Designing a minibinder against an Hpt domain-containing protein

A glutamate on a loop stands out in the mostly helical binding site of this target, an Hpt domain-containing protein from a Bdellovibrionales bacterium. Beside it lies a patch of leucines and phenylalanines, with polar and charged residues around it. All structures and outcomes here are computed, so experiments might show different effects on binding.

The target sequence, which may cover just one domain of the protein, is: MGDRLSFDRESFMSLIEGDKELFLSLLSLFEDDWPQLVEKIRTGLQKGDKQTVEAMAHRLKGNLRNFYANQAAQLAQQLEDSGKKGELDGKEPILNDLVVLLNQVQADLRLFLKEMN

The starting minibinder, 93 residues long, is: SKEEREERKKRLKEMLKEYIKEIEEASDDEIKDIVEDMLDFLDDMLEEAEEAEGEEGAKSDALNLLFIREYAEKIYRKGKGSSLEPILSVLFN

The two are predicted to dock like this:
């Protein structure tokens, strides 16, 4: 019950200190950026491009940690590690799970922004 | 260009390491001046990232810079009571 949230609201609010304009800017950039990162990771997994998988997963992990979305960041970490080790076979299900969490994070961030009156 | 982006990222990392060292060594009275310089530098980097809009990685760079800038703003407002770890985490991710 208490672990339903895709990101730590209290930690993120403490960072932005109620600045709604900053929140909108961060969220807009995140929404525009993460789909491209996912597609580059997917293509990298399919083509064996370990450097792209590592680099794109690293960027996505960093963004998710800044939003305090630690569950999604853990999956990004696994993909980054896979790229670093060059162990890419069978990793697309991890990416698919990450996409589910990314959509949840985005939706929950939108709800939180709406709640901030 | 790709070379210009990598040079900007290298310069960002080097300058942030120096600011962090200065903040760690600074007294409470010195911190606001250091962070004001850091914020000015970050604003310059954001302007460069905005001018690179459309290039690969530009949106990720701008997002990272905005987070780093917000962590710096917290240090400005709260002094050494604020942790430097969030800036270090973004810098070395």
């Amino acid at each position: 019950m208490g672990d339903r949230l895709s990101f730590d609201r209290e930690s993120f609010m403490s960072l932005i200190e109620g600045d709604k304009e900053l929140f909108l800017s961060l969220l807009s950039l995140f929404e525009d950026d993460w789909p491209q990162l996912v597609e580059k990771i997917r293509t990298g997994l399919q083509k064996g491009d370990k450097q792209t998988v590592e680099a794109m997963a690293h960027r996505l992990k960093g963004n998710l940690r800044n939003f305090y979305a630690n569950q999604a960041a853990q999956l990004a970490q696994q993909l980054e590690d896979s790229g670093k080790k060059g162990e890419l076979d069978g990793k697309e299900p991890i990416l698919n799970d990450l996409v589910v969490l990314l959509n949840q994070v985005q939706a929950d961030l939108r709800l939180f922004l709406k709640e901030m009156n | 260009s790709k070379e210009e982006r990598e040079e900007r990222k290298k310069r960002l990392k080097e300058m942030l390491k120096e600011y962090i060292k200065e903040i760690e060594e600074a007294s409470d009275d010195e911190i606001k001046d250091i962070v004001e310089d850091m914020l000015d530098f970050l604003d310059d980097m954001l302007e460069e990232a905005e001018e690179a809009e459309g290039e690969e990685g530009a949106k990720s760079d701008a997002l990272n810079l905005l987070f780093i800038r917000e962590y710096a703003e917290k240090i400005y407002r709260k002094g050494k009571g604020s942790s430097l770890e969030p800036i270090l985490s973004v810098l070395f991710n």

The binder meets the target mainly through its third helix. There, Leu63, Leu66 and Phe67 cover a nonpolar surface that includes target Leu15, Leu26, Leu29 and Phe30. One end of this helix lies by target Asp33, and the other reaches the loop glutamate, Glu17. Each mutant carries a replacement in the binder and is built from, and compared with, the best design so far.

1. K74L, in the third helix, is predicted to be harmful. Binder Lys74 hydrogen bonds to the backbone of target Ser14 and rests against target Leu15, whereas the leucine mutant cannot be placed reliably on the target. Leucine offers a nonpolar surface but no side-chain donor, so losing the hydrogen bond is a plausible cause. Lys74 stays.

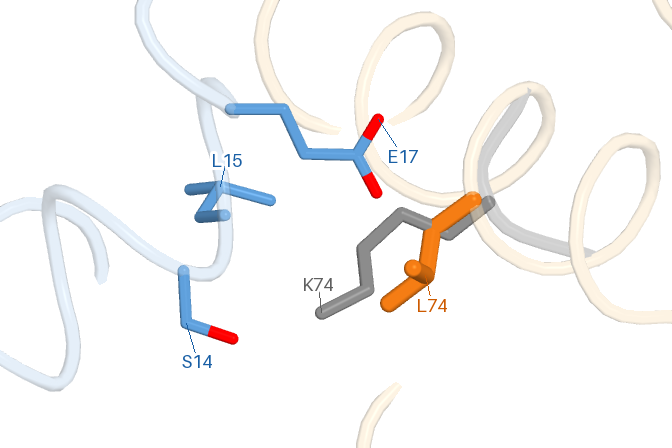
K74L overlaid on the earlier pose, with the old side chain in gray, the new one in orange, and target Ser14, Leu15 and Glu17 in blue. These views use one predicted model apiece and draw its polar contacts as dashes; only those that persist from model to model count as bonds in the text.

2. With S60I, the design is less likely to bind, by the model. Binder Ser60, early in the third helix, hydrogen bonds to target Asp33 and lies against target Arg59. The mutant's docking is uncertain, so its contacts cannot be read. A bulkier, branched side chain with no hydroxyl probably fits poorly between these charged residues, and the serine is kept.

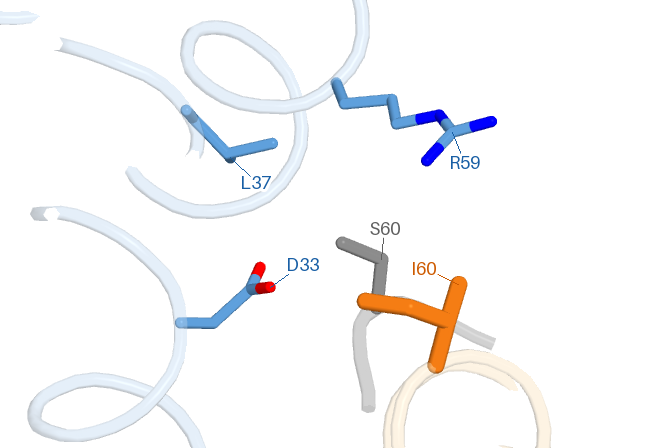
S60I overlaid on the earlier pose, beside target Asp33, Leu37 and Arg59.

3. K59A is predicted to be helpful. Binder Lys59, also early in the third helix, lies against target Asp32 and Asp33 without forming a salt bridge to either. Alanine keeps the Asp33 contact, and binder Leu63 now reaches target Phe67. A small residue that favors helices may let this stretch settle more closely onto the nonpolar patch. This mutant becomes the best design so far.

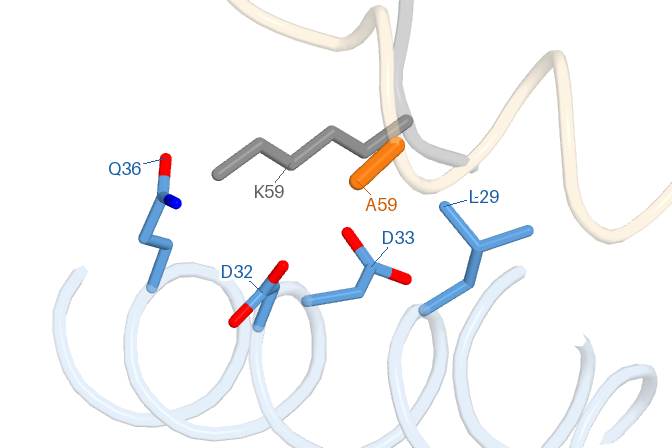
K59A with target Leu29, Asp32, Asp33 and Gln36.

4. Y71M leaves the design far less likely to bind, by the model. From the third helix, binder Tyr71 leans on target Leu15 and hydrogen bonds to target Asn66. With methionine, no dependable arrangement of the complex emerges. Its flexible chain presumably cannot stand in for a rigid ring with a polar tip, and the tyrosine remains.

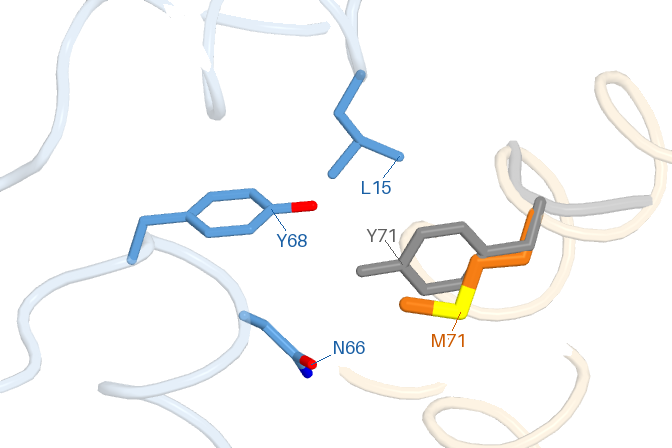
Y71M with target Leu15, Asn66 and Tyr68.

5. The replacement L66W is predicted to be very harmful. Binder Leu66 sits against target Leu26 in the middle of the interface, and the model cannot settle where the tryptophan mutant docks. Both residues are hydrophobic, which points to size or shape as the likely trouble: an indole may hold the helix away from the target. Leu66 is retained.

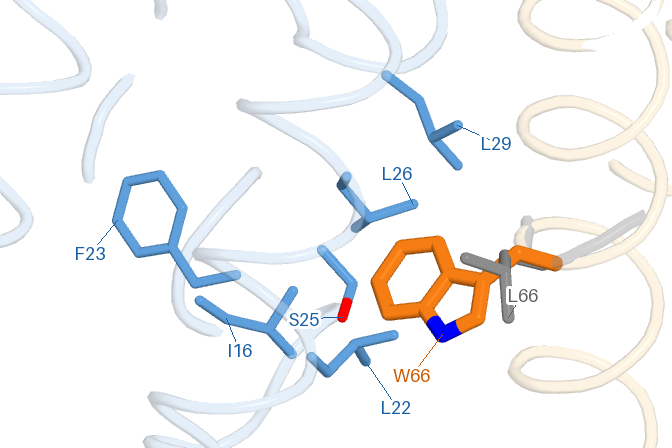
L66W overlaid on the earlier pose, among target Ile16, Leu22, Phe23, Ser25, Leu26 and Leu29.

6. N93Q, at the binder's C terminus, is predicted to be harmless but no real help. Binder Asn93 touches target His58. Glutamine keeps that contact, adds a backbone hydrogen bond to His58 and reaches target Gly62. These additions bring no clear benefit, perhaps because contacts made by a mobile chain end are worth little. The design keeps Asn93.

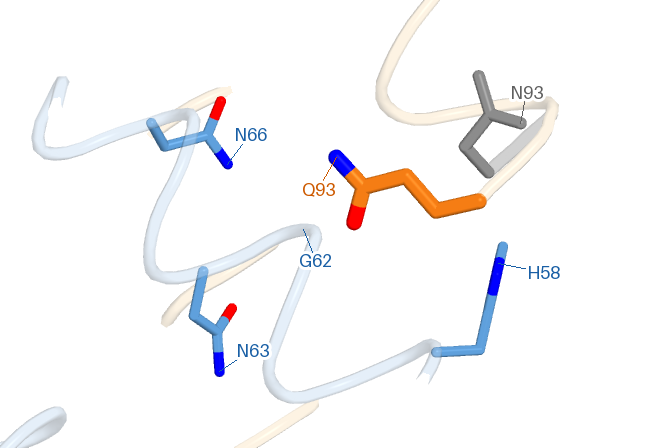
N93Q with target His58, Gly62, Asn63 and Asn66.

7. The K74Y mutant is less likely to bind, by the model. In the best design so far, binder Lys74 forms a salt bridge with target Glu17 as well as contacting Ser14 and Leu15. Tyrosine instead hydrogen bonds to Glu17 and lies against target Asp19 and Leu22. The binder shifts, giving its Glu70 and Tyr71 new contacts but breaking the salt bridge from its Glu56 to target Lys40. The gains apparently do not repay the lost charge pairs and backbone bond, so Lys74 stays.

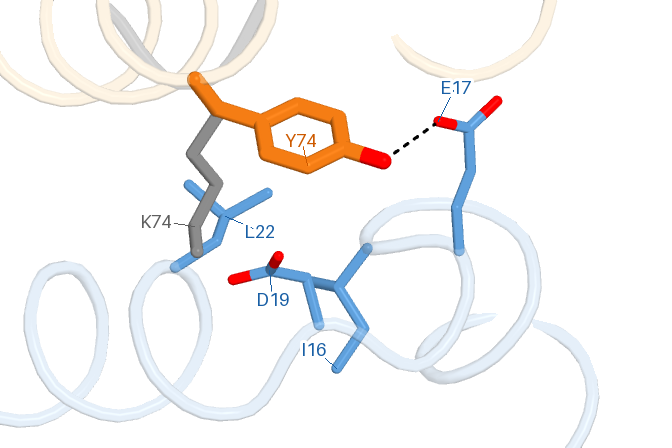
K74Y, with the old binder overlaid on the new pose, near target Ile16, Glu17, Asp19 and Leu22.

8. E56T is predicted to do a great deal of harm. Binder Glu56, in the loop before the third helix, lies against target Lys40 and forms a salt bridge with it. The threonine mutant has no trustworthy position on the target. Being short and neutral, threonine cannot reproduce a charge pair that may secure this end of the interface, and it is not adopted.

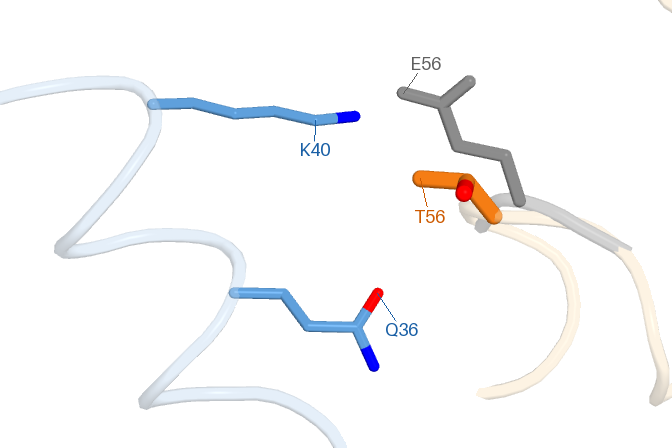
E56T overlaid on the earlier pose, beside target Gln36 and Lys40.

9. With E56Y at the same loop position, binding is far less likely, by the model. The placement of the binder is again uncertain. An aromatic ring can in principle stack against a lysine, but here that seems a poor substitute for a carboxylate paired with target Lys40. The glutamate stays.

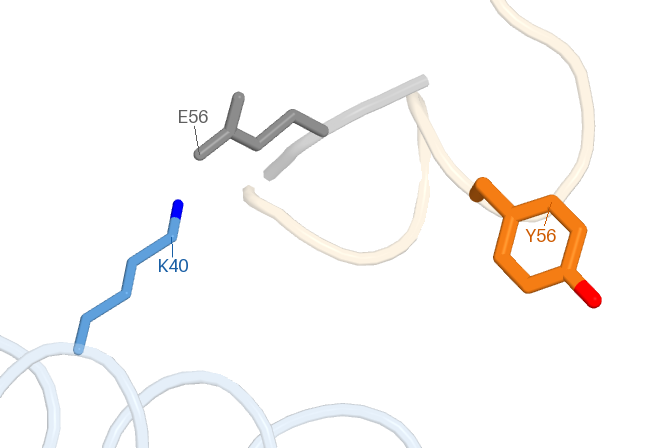
E56Y overlaid on the earlier pose, beside target Lys40.

10. Y71W is predicted to be very harmful. The contacts of binder Tyr71 with target Leu15 and Asn66 give way to a complex too uncertain to interpret. Tryptophan is aromatic and can donate a hydrogen bond, but it is wider and carries its donor in a different place. The position probably depends on tyrosine's particular geometry, and Tyr71 is kept.

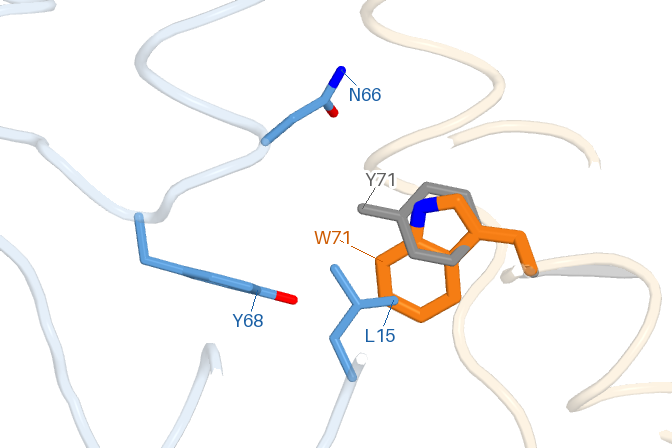
Y71W with target Leu15, Asn66 and Tyr68.

11. By the model, the E56W mutant is much less likely to bind. The salt bridge to target Lys40 is no longer possible, and no reliable docking is found. Small polar and large aromatic side chains have now fared alike here, which suggests that the missing negative charge matters more than size. Binder Glu56 remains.

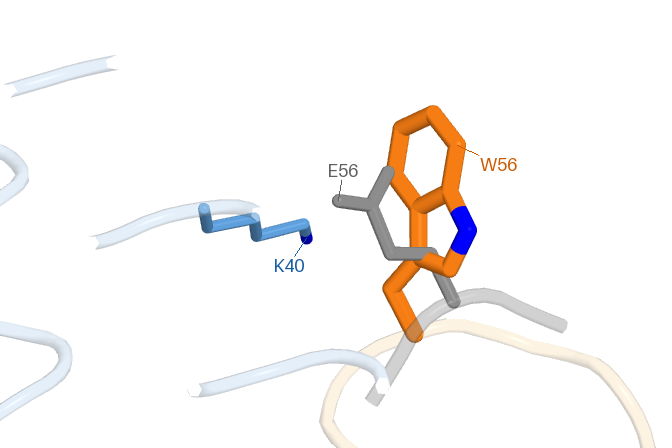
E56W overlaid on the earlier pose, next to target Lys40.

12. K78H, late in the third helix, makes the design more likely to bind, by the model. Although binder Lys78 pairs with target Glu17 in the starting design, it has no consistent partner in the best design so far. Histidine hydrogen bonds to Glu17. Meanwhile, binder Glu70 is no longer close to that like charge, and binder Phe67 loses contact with target Phe12. The shorter, less flexible side chain may hold the loop glutamate more steadily. K78H is carried forward with K59A.

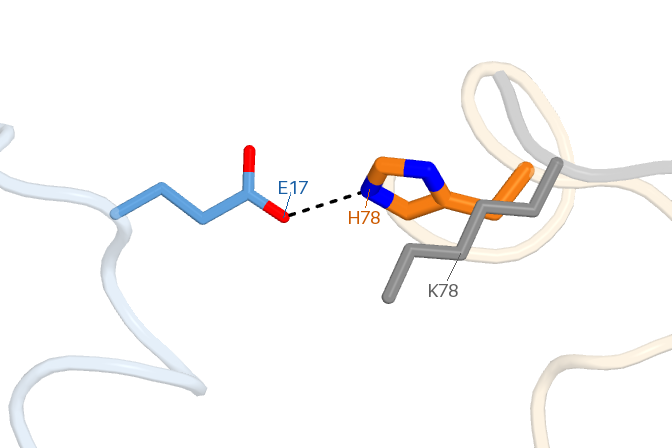
K78H with target Glu17.

13. K74V is predicted to be strongly harmful. Binder Lys74 bonds to the backbone of target Ser14, touches Leu15 and pairs with Glu17, while the valine mutant cannot be positioned with any certainty. Valine is short, uncharged and less suited to a helix, and any of these properties could contribute. The lysine is retained.

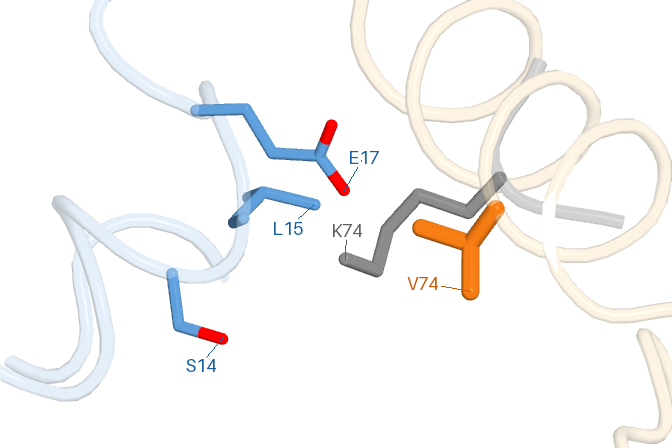
K74V overlaid on the earlier pose, near target Ser14, Leu15 and Glu17.

14. Y71H lowers the modelled likelihood of binding. Histidine still touches target Leu15, but it loses both the packing and the hydrogen bond that tyrosine has with target Asn66. Elsewhere, binder Phe67 regains target Phe12 and binder Leu66 parts from target Leu29. The smaller ring probably cannot span from Leu15 to Asn66, and the binder keeps Tyr71.

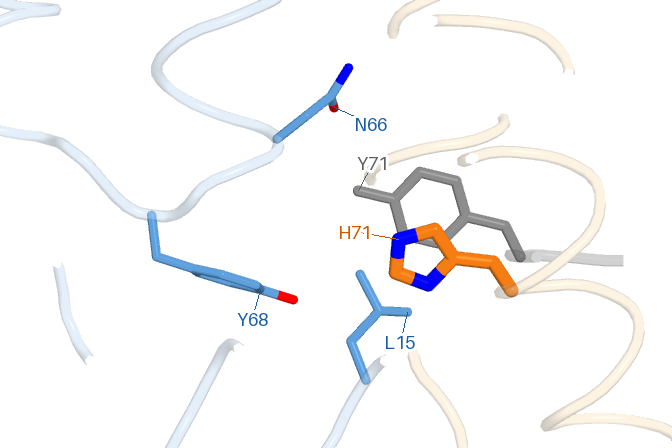
Y71H with target Leu15, Asn66 and Tyr68.

15. The S60T mutant is far less likely to bind, by the model. At this stage, binder Ser60 only grazes target Asp33, Arg59 and Asn63. Threonine hydrogen bonds to Asp33 and rests on Arg59, which also gains a salt bridge from binder Glu56. These local contacts do not explain the result. Farther along, binder Tyr71 loses its hydrogen bond to target Asn66, so the branched side chain may disturb how the helix sits, as isoleucine might have. Ser60 stays.

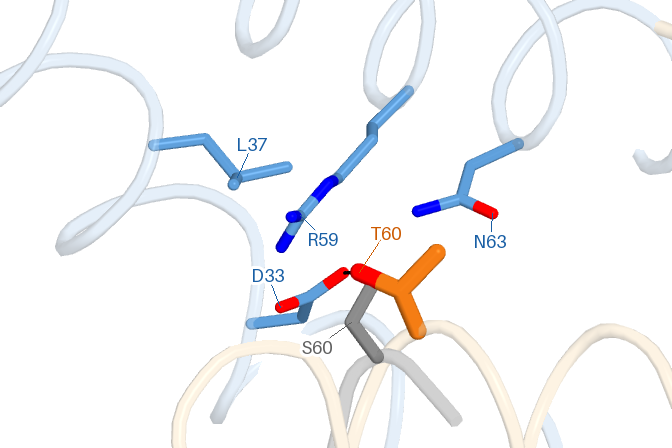
S60T with target Asp33, Leu37, Arg59 and Asn63.

16. R77Y, late in the third helix, is predicted to be harmful. Binder Arg77 forms a salt bridge with target Glu17, whereas tyrosine finds no lasting contact. Neighboring binder His78 also loses its hydrogen bond to Glu17, suggesting that the arginine helps hold the glutamate within its reach. Arg77 is kept.

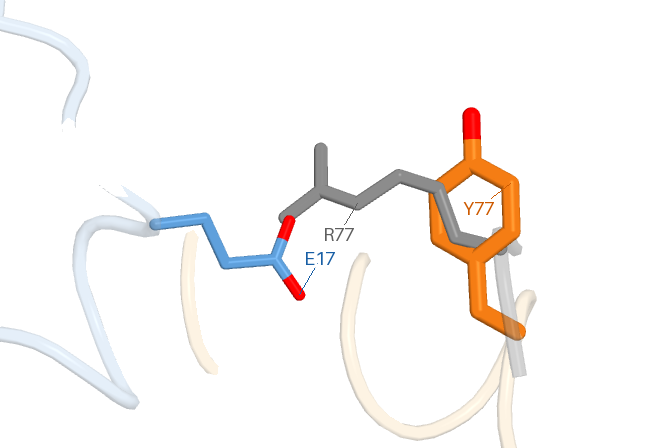
R77Y with target Glu17.

17. Y71E makes binding much less likely, by the model. Glutamate keeps a contact with target Leu15 but none with Asn66. In addition, binder Lys74 loses its salt bridge to target Glu17, and binder Glu70 comes close to that acidic residue again. An extra negative charge beside a leucine and near an acidic loop probably compounds the loss of the ring. The tyrosine stays.

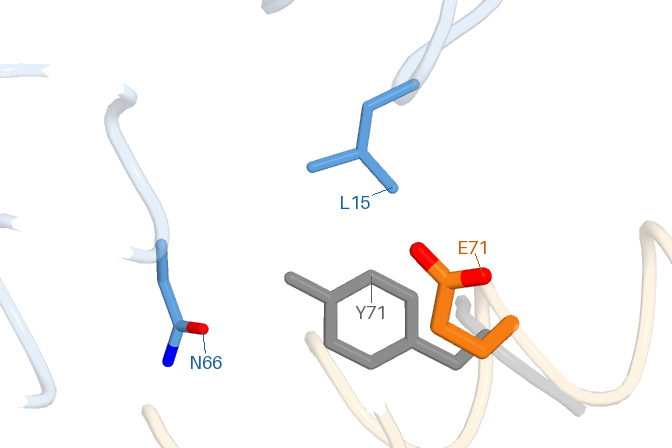
Y71E with target Leu15 and Asn66.

18. E70A is predicted to be helpful. Binder Glu70, in the third helix, lies against target Leu15 and Leu22, an awkward setting for a carboxylate. Alanine keeps the Leu15 contact, binder Leu66 trades target Leu29 for Leu22, and binder Lys74 gains a further hydrogen bond to target Ser14. Lys74 does lose its salt bridge to target Glu17, and binder Leu63 its contact with target Phe67. Removing a charge from a nonpolar surface seems to outweigh these losses, and E70A joins the best design so far.

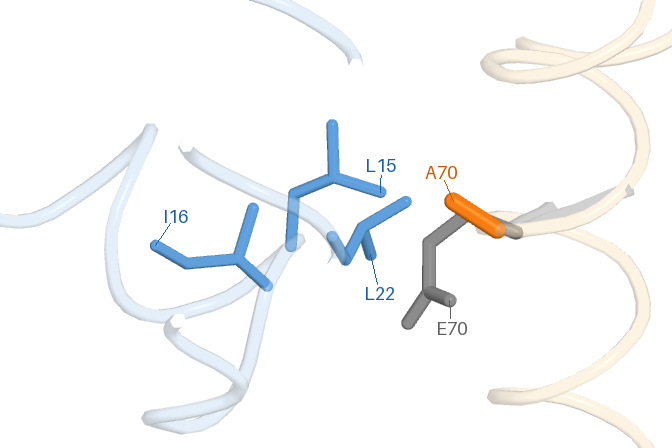
E70A with target Leu15, Ile16 and Leu22.

19. K74V, now in the design carrying Ala70, is predicted to be very harmful. Binder Lys74 hydrogen bonds to target Ser14 and lies along Leu15 and Glu17, while valine merely brushes Leu15. The binder shifts, and its Ser60 loses a hydrogen bond to target Asp33. Since Lys74 has no salt bridge in this background, its reach and hydrogen bonding appear important in their own right. It stays.

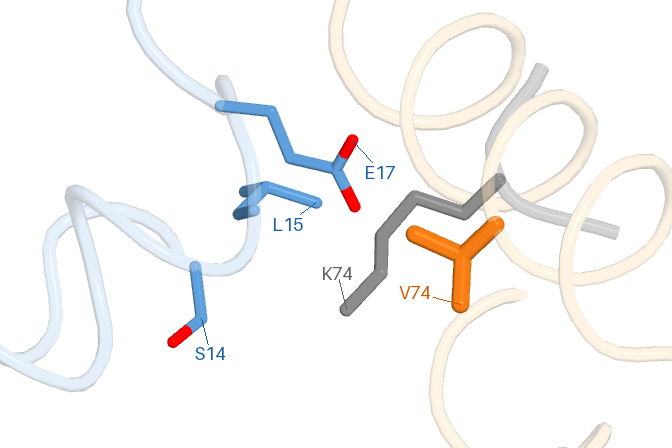
K74V with target Ser14, Leu15 and Glu17.

The best design overall combines K59A, K78H and E70A. By the model, it is far more likely to bind than the starting design, and its interface is predicted with confidence.

Its sequence is: SKEEREERKKRLKEMLKEYIKEIEEASDDEIKDIVEDMLDFLDDMLEEAEEAEGEEGAASDALNLLFIRAYAEKIYRHGKGSSLEPILSVLFN

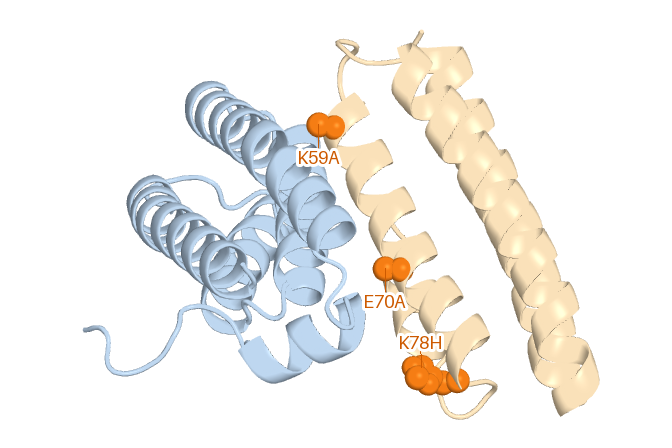
The whole final complex, with the target in pale blue, the binder in pale orange and the side chains changed by K59A, E70A and K78H as orange spheres.

Against this target, the predictions favor a helix with a nonpolar center. Binder Ala62, Leu63, Leu66 and Phe67 cover the patch around target Leu26 and Leu29, although only Leu66 is varied here, and only to tryptophan. Next to them, position 71 favors tyrosine, which spans target Leu15 and Asn66. Alanine is preferred to the original charged residues at binder positions 59 and 70, where those residues touch the target without forming salt bridges.

At the ends of the helix, the predictions favor specific polar partners. At one end, binder Glu56 pairs with target Lys40, and the small Ser60 fits by target Asp33 and Arg59. At the other, binder Lys74 reaches the backbone of target Ser14, while Arg77 and His78 engage target Glu17. The binder's last residue tolerates either asparagine or glutamine.

The predictions argue against neutral replacements at binder position 56, beta-branched residues at 60, tryptophan at 66, and nonpolar or aromatic residues at 74. They also disfavor giving up Tyr71 or Arg77. Extra contacts alone are a poor guide, since a mutant can gain them and still be predicted to bind less well, as happens when a polar link elsewhere along the interface is lost.